# Tuning a minibinder against a MoaF-like protein

The target was a MoaF-like domain-containing protein from Bacteroidota.

Target sequence: MKRMKKIGTLLILSGLFASCGNNQQQEKCTTTETADAKDYALIGKKGISTFPDMKAEISYASDSTMHWKTTNSKGEITEGDEKFSYEKLTDHLHFLNWVEENGYVISVVINTKDKKVNAFVTYADEKARGKRGSIAREGKFEFIK

Starting binder sequence: SDEELDEEIEGIIKRNLPEAVESYAEMLRDEYGYSPEEREERVERMLAAVRKLLREALREDRQ

Folding the sequences together gives this model.
Amino acid sequence: MKRMKKIGTLLILSGLFASCGNNQQQEKCTTTETADAKDYALIGKKGISTFPDMKAEISYASDSTMHWKTTNSKGEITEGDEKFSYEKLTDHLHFLNWVEENGYVISVVINTKDKKVNAFVTYADEKARGKRGSIAREGKFEFIK
Amino acid sequence: SDEELDEEIEGIIKRNLPEAVESYAEMLRDEYGYSPEEREERVERMLAAVRKLLREALREDRQ
Repeated sequence: MKRMKKIGTLLILSGLFASCGNNQQQEKCTTTETADAKDYALIGKKGISTFPDMKAEISYASDSTMHWKTTNSKGEITEGDEKFSYEKLTDHLHFLNWVEENGYVISVVINTKDKKVNAFVTYADEKARGKRGSIAREGKFEFIK
Repeated sequence: SDEELDEEIEGIIKRNLPEAVESYAEMLRDEYGYSPEEREERVERMLAAVRKLLREALREDRQ
């Protein structure tokens, strides 16, 4: 009855992009940072999370709704909207959690001061994925405009 | 202390995860046909991983 599968299911942080060679060649881009305003808030802003095998650009439109746009290592783009549970743990640590329609459970901690993101993905169908039930990822986080 | 950190983490989980746990367990039952025991095992594994994620983030923040 509630078997709704959306085309373009979000694969953010799912681990479908398991190749981790040096496929992420990034130009060094140094931004001079002056005295911080200490605005580490996440909600109402946009950020980009960069992992070795993918990038995720996310607009955190509210404390329960986000828009995702991800680019994998092959340049393939997926995009969508998701609802999540959110708690600000400290002034710069943010905990997000949601369940995707495909059975993936995603938990994320973003540190907006240290510019780190740590994500954990749990799959519902372990047997179809070679009995691999979960993947942990660490990446870099940056605010964008 | 580790005990205080564990209690803090359990509080975060209780505030944020109940709906996700219920949705995940329902998906395991309805789409994949797992037994109650199999669902409980998978939920427990997911929660253990979330505890680890939170512990590592909070420990690093305090150092």

Every structure and every shift in binding described here was predicted by computer, not measured.

## The first helix

The first step changed L to Q at position 17 of the starting binder, where leucine rested against the target's F95 and N97. This was predicted to make a much looser binder. The glutamine formed hydrogen bonds to the target's N97 and S107 but lost touch with F95, and the binder's N16 lost its hydrogen bond to target S85. The new bonds probably could not repay the cost of burying a polar amide and giving up hydrophobic packing. The starting design remained the template, the best design so far and the base for the next change.

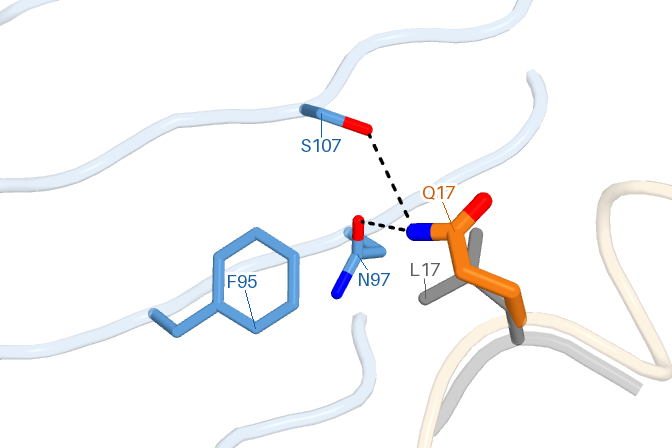
L to Q at position 17, with the old side chain in gray, the new one in orange and target residues F95, N97 and S107 in blue. Dashes in these pictures mark polar contacts in a single prediction; the discussion ignores those that don't recur across predictions.

Next came I to E at position 12, where isoleucine lay against the target's L89 and F95. With this change, predicted binding fell sharply, and the template stood. The variant could not be placed reliably on the target, so its contacts were unknown. A likely explanation is that a charged group, which prefers water, was a poor partner for these greasy side chains.

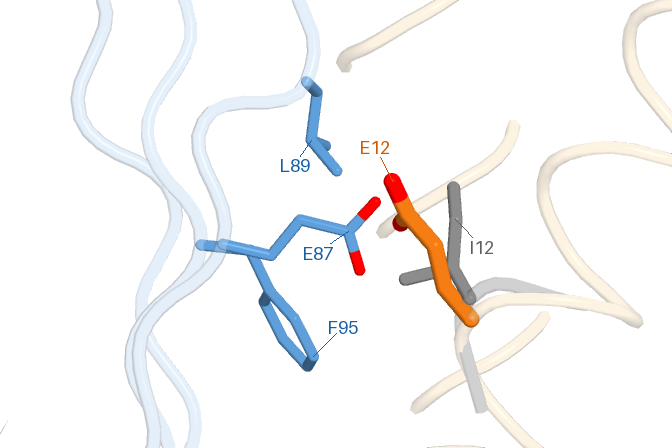
I to E at position 12, with the variant overlaid on the template's pose near target E87, L89 and F95.

Farther along the helix, the following step changed Y to M at position 32, whose tyrosine touched the target's A124 and D125. The change was computed to be favorable for binding, and this variant became the template. Methionine kept the same partners, while the binder's R42 added packing to its salt bridge with target E126. A slimmer, flexible side chain may have let this end of the interface settle more comfortably.

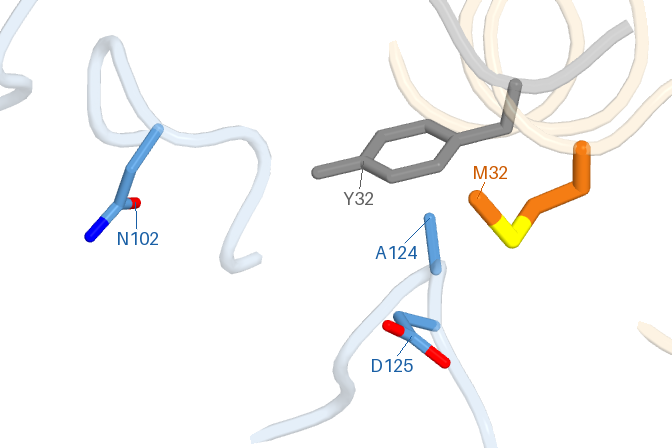
Y to M at position 32, beside target N102, A124 and D125.

## Across both helices

One step combined M to Q at position 32 with L to D at position 53. The methionine had touched the target's A124 and D125, and the leucine, on the second helix, had covered the target's S107, V109 and N118. The predicted effect on binding was a large reduction, so neither change was kept.

The binder shifted on the target. Its Q32 found no lasting partner, its D53 retained only target N118, and its Y24 and L28 came away from target A124. Pressing a short, charged side chain onto a partly hydrophobic patch could explain this, but the two changes were never tested apart.

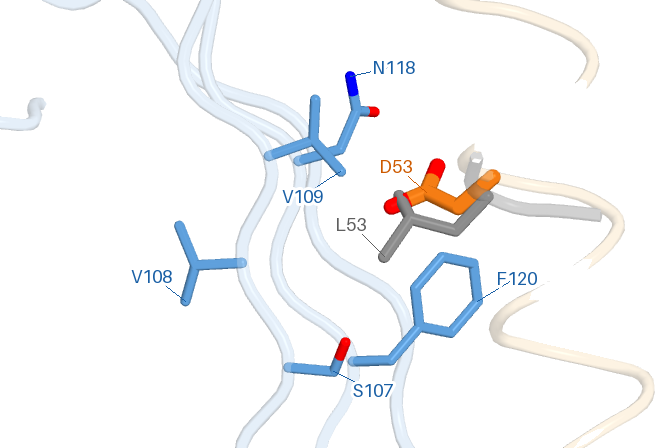
L to D at position 53, facing target S107, V108, V109, N118 and F120.

Another step paired A to G at position 49 with D to A at position 61. The alanine had leaned on the target's F120, while the aspartate had hydrogen-bonded to target H92 and touched both H92 and L93. Together the changes were predicted to make a tighter binder, and both joined M32 in the template.

The new residues only grazed those partners, but the binder's V50 now reached target F120 and its L53 reached target V108. Trimming side chains may have let the second helix sit closer to the target's strands, although neither change could be credited alone.

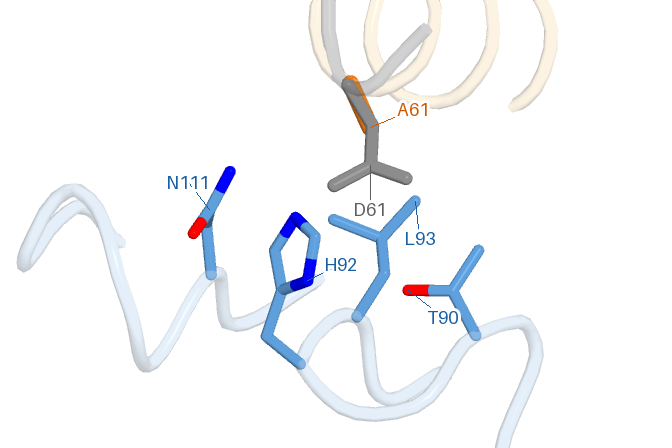
D to A at position 61, near target T90, H92, L93 and N111.

The next step changed L to M at position 17 and E to R at position 41. The leucine sat against the target's F95 and N97, and the glutamate had no regular partner on the target. With both changes made, modelled binding stayed put, as did the template. Methionine touched only target N97, the arginine stayed unengaged, and the binder's R42 lost its packing against target E126. Methionine probably fared better than glutamine had at position 17 because it is nonpolar, like leucine.

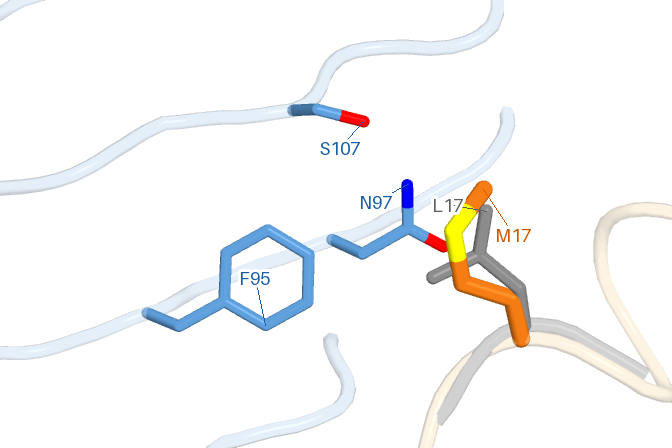
L to M at position 17, with target F95, N97 and S107.

## The rim along the first helix

N to Q at position 16 lengthened a side chain that hydrogen-bonded to the target's S85 and E87 and lay against its F95. The change was predicted to be neutral for binding and was not carried forward. Glutamine lost the bond to S85, kept the other contacts and added packing against E87, apparently an even trade.

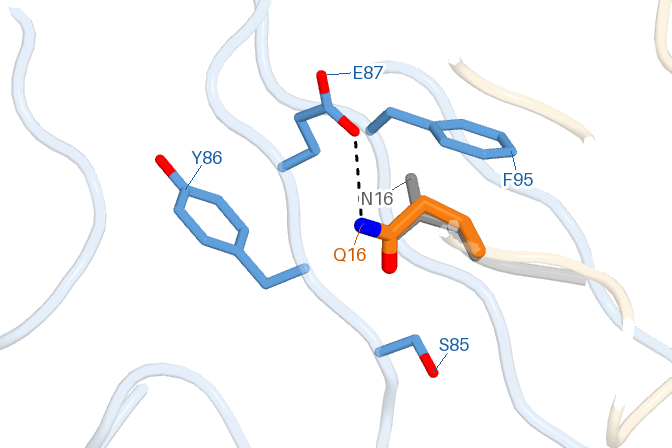
N to Q at position 16, with the template overlaid on the new pose near target S85, Y86, E87 and F95.

Then came E to T at position 31, where glutamate made no consistent contact with the target. The computed effect on binding was neutral, leaving the template in place. Threonine found no partner either, although the binder's M27 picked up contact with target A124. Position 31 probably lay too far from the target for this swap to matter.

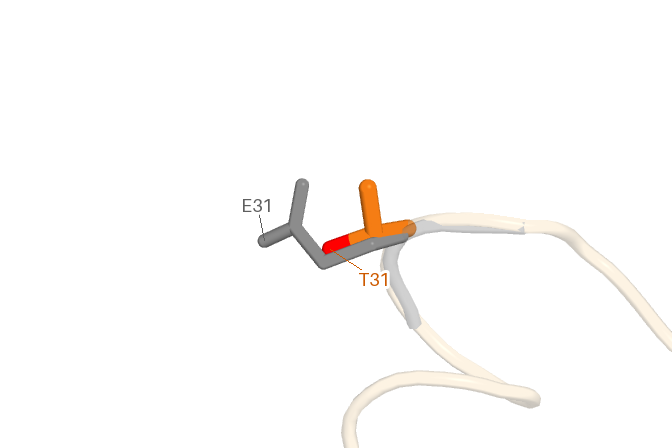
E to T at position 31, with no target residue near enough to show.

The following step combined N to Q at position 16 with M to Y at position 27. The asparagine had engaged the target's S85, E87 and F95, and the methionine had rested on target G103. The resulting binder was expected to be neither tighter nor looser, and it was set aside.

Q16 engaged the same target residues, now reaching S85 through its backbone. Y27 hydrogen-bonded to the backbone of target N102 and spread over N102, G103 and A124. However, the binder's Y24, R42 and V50 lost packing against target A124, E126 and F120, respectively, which may have cancelled the gains.

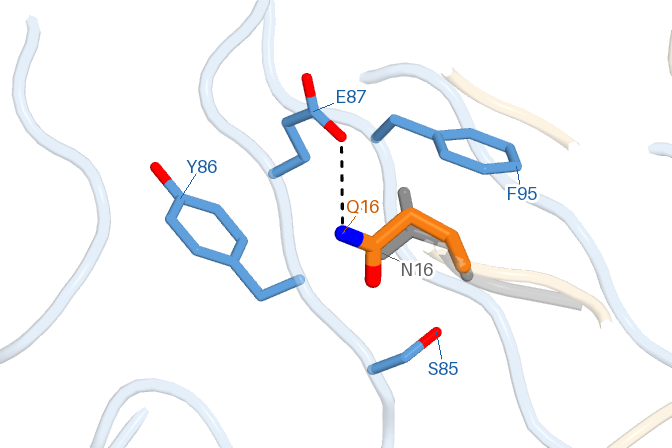
N to Q at position 16, beside target S85, Y86, E87 and F95.

M to Y at position 27 was then tried alone, again replacing the methionine over target G103. Predicted binding held level, and the template kept its methionine. Tyrosine made the same contacts as in the paired step, while the binder's A57 lost touch with target L93. The broader footprint brought no clear benefit, perhaps because a hydrogen bond at the rim merely replaces one to water.

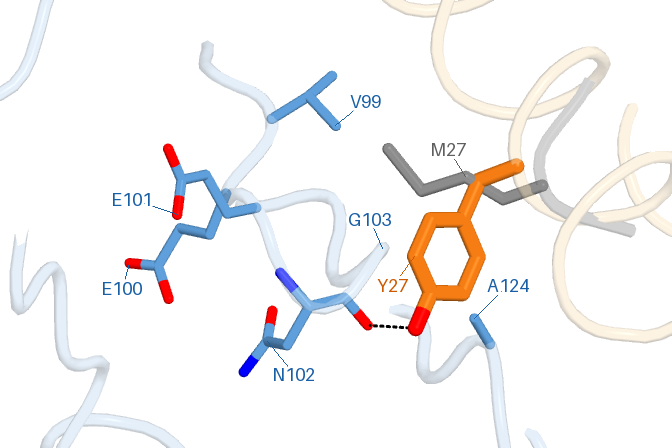
M to Y at position 27, near target V99, E100, E101, N102, G103 and A124.

## The second helix

E to Q at position 60 removed the charge from a residue that formed a salt bridge with the target's K116. The change was modelled as neutral for binding and was not adopted. Glutamine hydrogen-bonded to the same lysine, suggesting that the charge pairing itself added little.

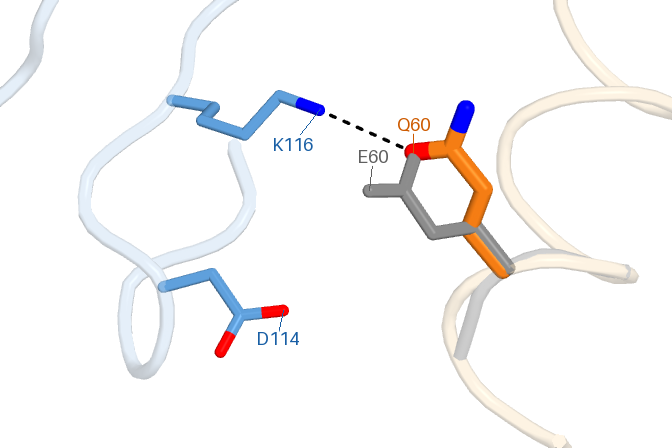
E to Q at position 60, next to target D114 and K116.

Nearby, L to I at position 58 reshaped a side chain that touched the target's L89 and L93. Judged against the template, the predicted effect was neutral, so leucine stayed. Isoleucine held on to L89, but both it and the binder's A57 lost contact with L93. Keeping a hydrophobic side chain against L89 seemed to be enough here.

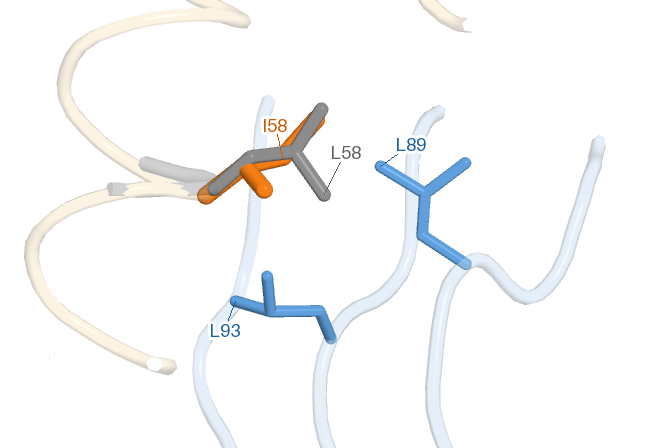
L to I at position 58, with target L89 and L93.

The next step changed L to K at position 54, where leucine met the ring of the target's F95. This was predicted to make a far looser binder, and the change was dropped. No dependable bound arrangement emerged, so there were no new contacts to inspect. Lysine probably brought a charge into a hydrophobic patch, as glutamate had at position 12. Charges of either sign appeared unwelcome against F95.

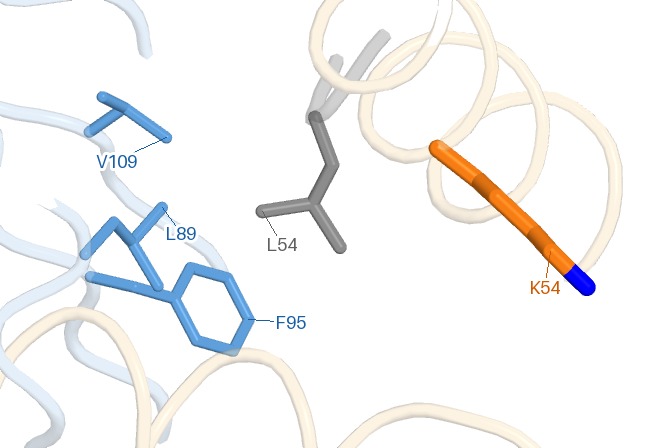
L to K at position 54, with the variant overlaid on the template's pose near target L89, F95 and V109.

E to K at position 60 reversed the charge of the glutamate that paired with target K116. With this change, computed binding stayed about where it was, and the template was retained. The new lysine made no lasting contact with the target and could presumably swing into water, away from the like charge. Together with the glutamine result, this suggested that the salt bridge was dispensable.

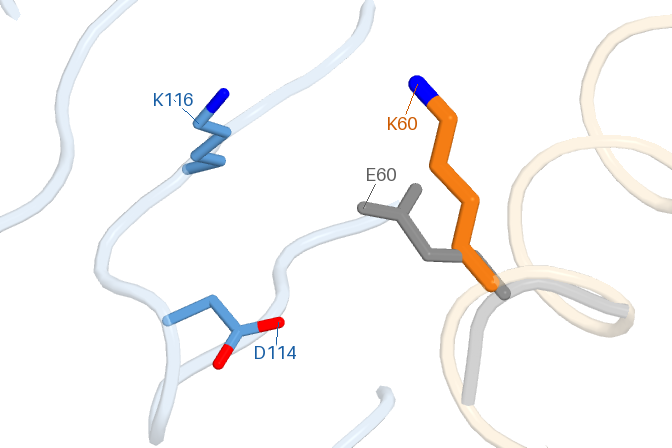
E to K at position 60, near target D114 and K116.

Another step made two changes, R to E at position 45 and G to E at position 49. The arginine had formed a salt bridge with the target's E126, and the glycine had only brushed target F120. The pair was predicted to be unfavorable for binding and was discarded.

E45 just skimmed the target's K131, R132 and G133, while E49 lay against target F120 and formed a salt bridge with R132. The binder's Y34 and E38 also reached target R129, and its A20 reached target V105. However, target E126 lost its salt bridges to binder positions 42 and 45, and the binder's L53 slipped off target V108. Those losses may have outweighed the new contacts, though the share due to each change was unclear.

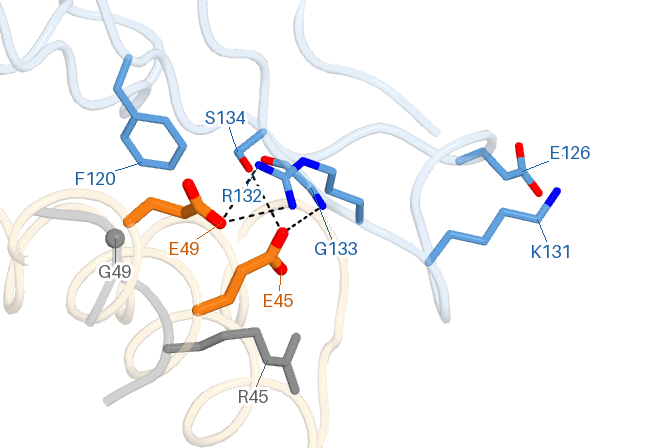
R to E at position 45 and G to E at position 49, with target F120, E126, K131, R132, G133 and S134.

## Over the target's strands

N to Q at position 16 was next combined with L to M at position 17. The asparagine had contacted the target's S85, E87 and F95, and the leucine its F95 and N97. The modelled effect on binding was neutral, and neither change was taken up. Q16 hydrogen-bonded to target E87 and the backbone of S85, M17 kept the leucine's partners, and the binder's R42 lost packing against target E126. Each position retained its chemical character, which probably explained the tolerance.

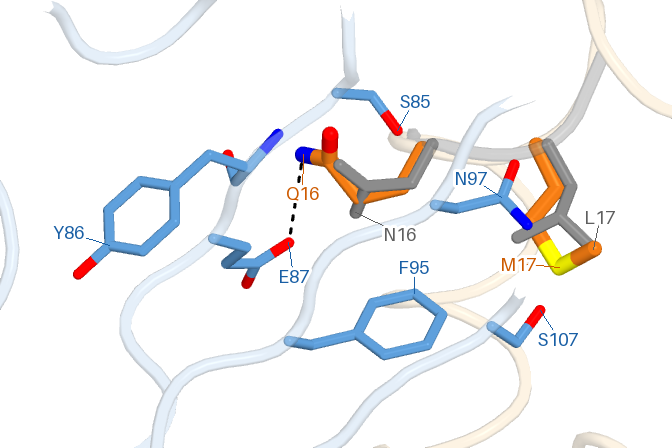
N to Q at position 16 and L to M at position 17, beside target S85, Y86, E87, F95, N97 and S107.

The following step changed Y to F at position 24 and V to I at position 50. The tyrosine lay across the target's V105, T122 and A124 and hydrogen-bonded to the backbone of its Y123, while the valine touched target F95 and F120. The binder was predicted to be no tighter and no looser, so the template stood.

F24 lost the hydrogen bond but packed against all the same residues, and I50 kept the valine's partners while adding target S107. The ring may have mattered more than its hydroxyl, although opposing effects of the two changes could not be excluded.

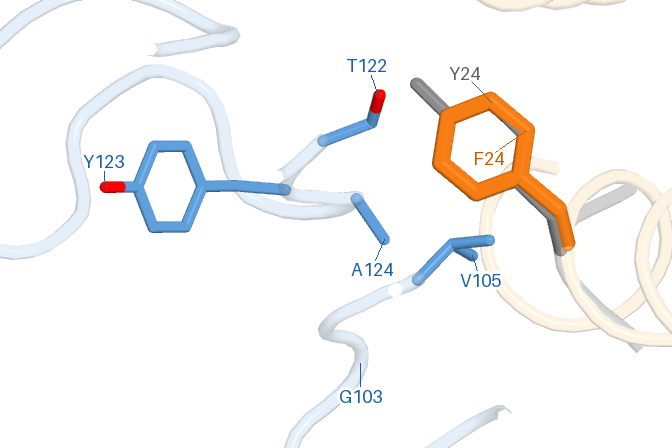
Y to F at position 24, over target G103, V105, T122, Y123 and A124.

S to T at position 23 added a methyl group to a serine that touched the target's V99. Predicted binding was essentially unchanged, and serine was kept. Threonine touched the same valine, so the extra carbon apparently found nothing new to grip.

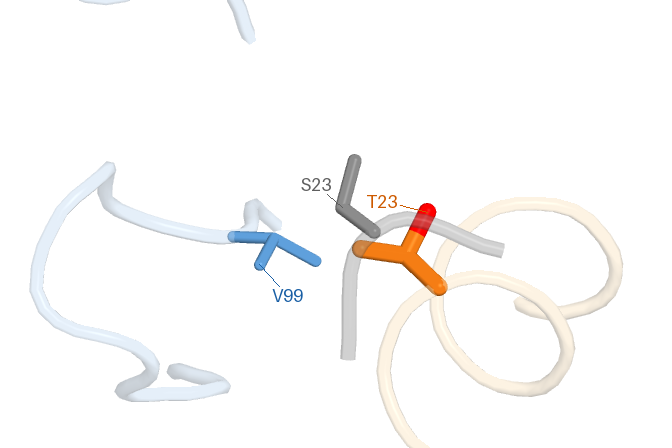
S to T at position 23, against target V99.

## The interface as a whole

The best design carried Y to M at position 32, A to G at position 49 and D to A at position 61. It was predicted to bind better than the starting design, and its interface was modelled with confidence.

Final binder sequence: SDEELDEEIEGIIKRNLPEAVESYAEMLRDEMGYSPEEREERVERMLAGVRKLLREALREARQ

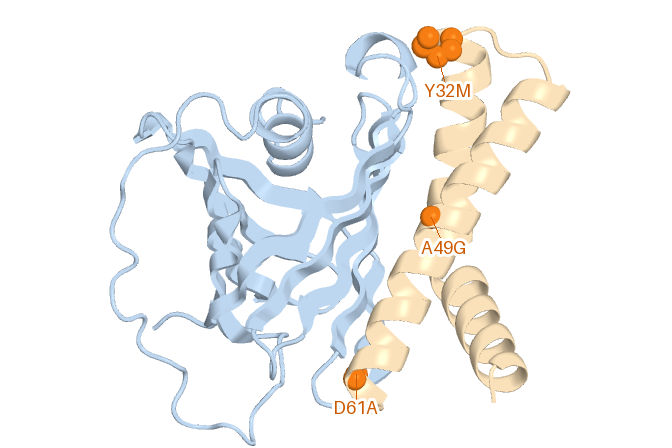
The final complex, with the target in pale blue, the binder in pale orange and the side chains that differ from the start as orange spheres.

Above all, the predictions favored nonpolar side chains over the target's strands. Binder positions 12, 17 and 54 gathered around target F95, and a polar or charged replacement at each was very costly, whereas methionine was tolerated at 17. The binder's L53, over target V109, probably belonged to this core too, though it was changed only in a pair. An aromatic ring at 24 and valine or isoleucine at 50 extended the packing to target V105 and F120.

Around that core, the predictions favored methionine over tyrosine at binder position 32, and the combination of small residues at 49 and 61. They also supported keeping arginines at 42 and 45 opposite target E126, and avoiding paired glutamates at 45 and 49. Positions 16, 23, 27, 31, 58 and 60 accepted the replacements tried without clear gain or loss. The thing to avoid most was trading hydrophobic packing near target F95 for a charged or polar group, even one that made new hydrogen bonds.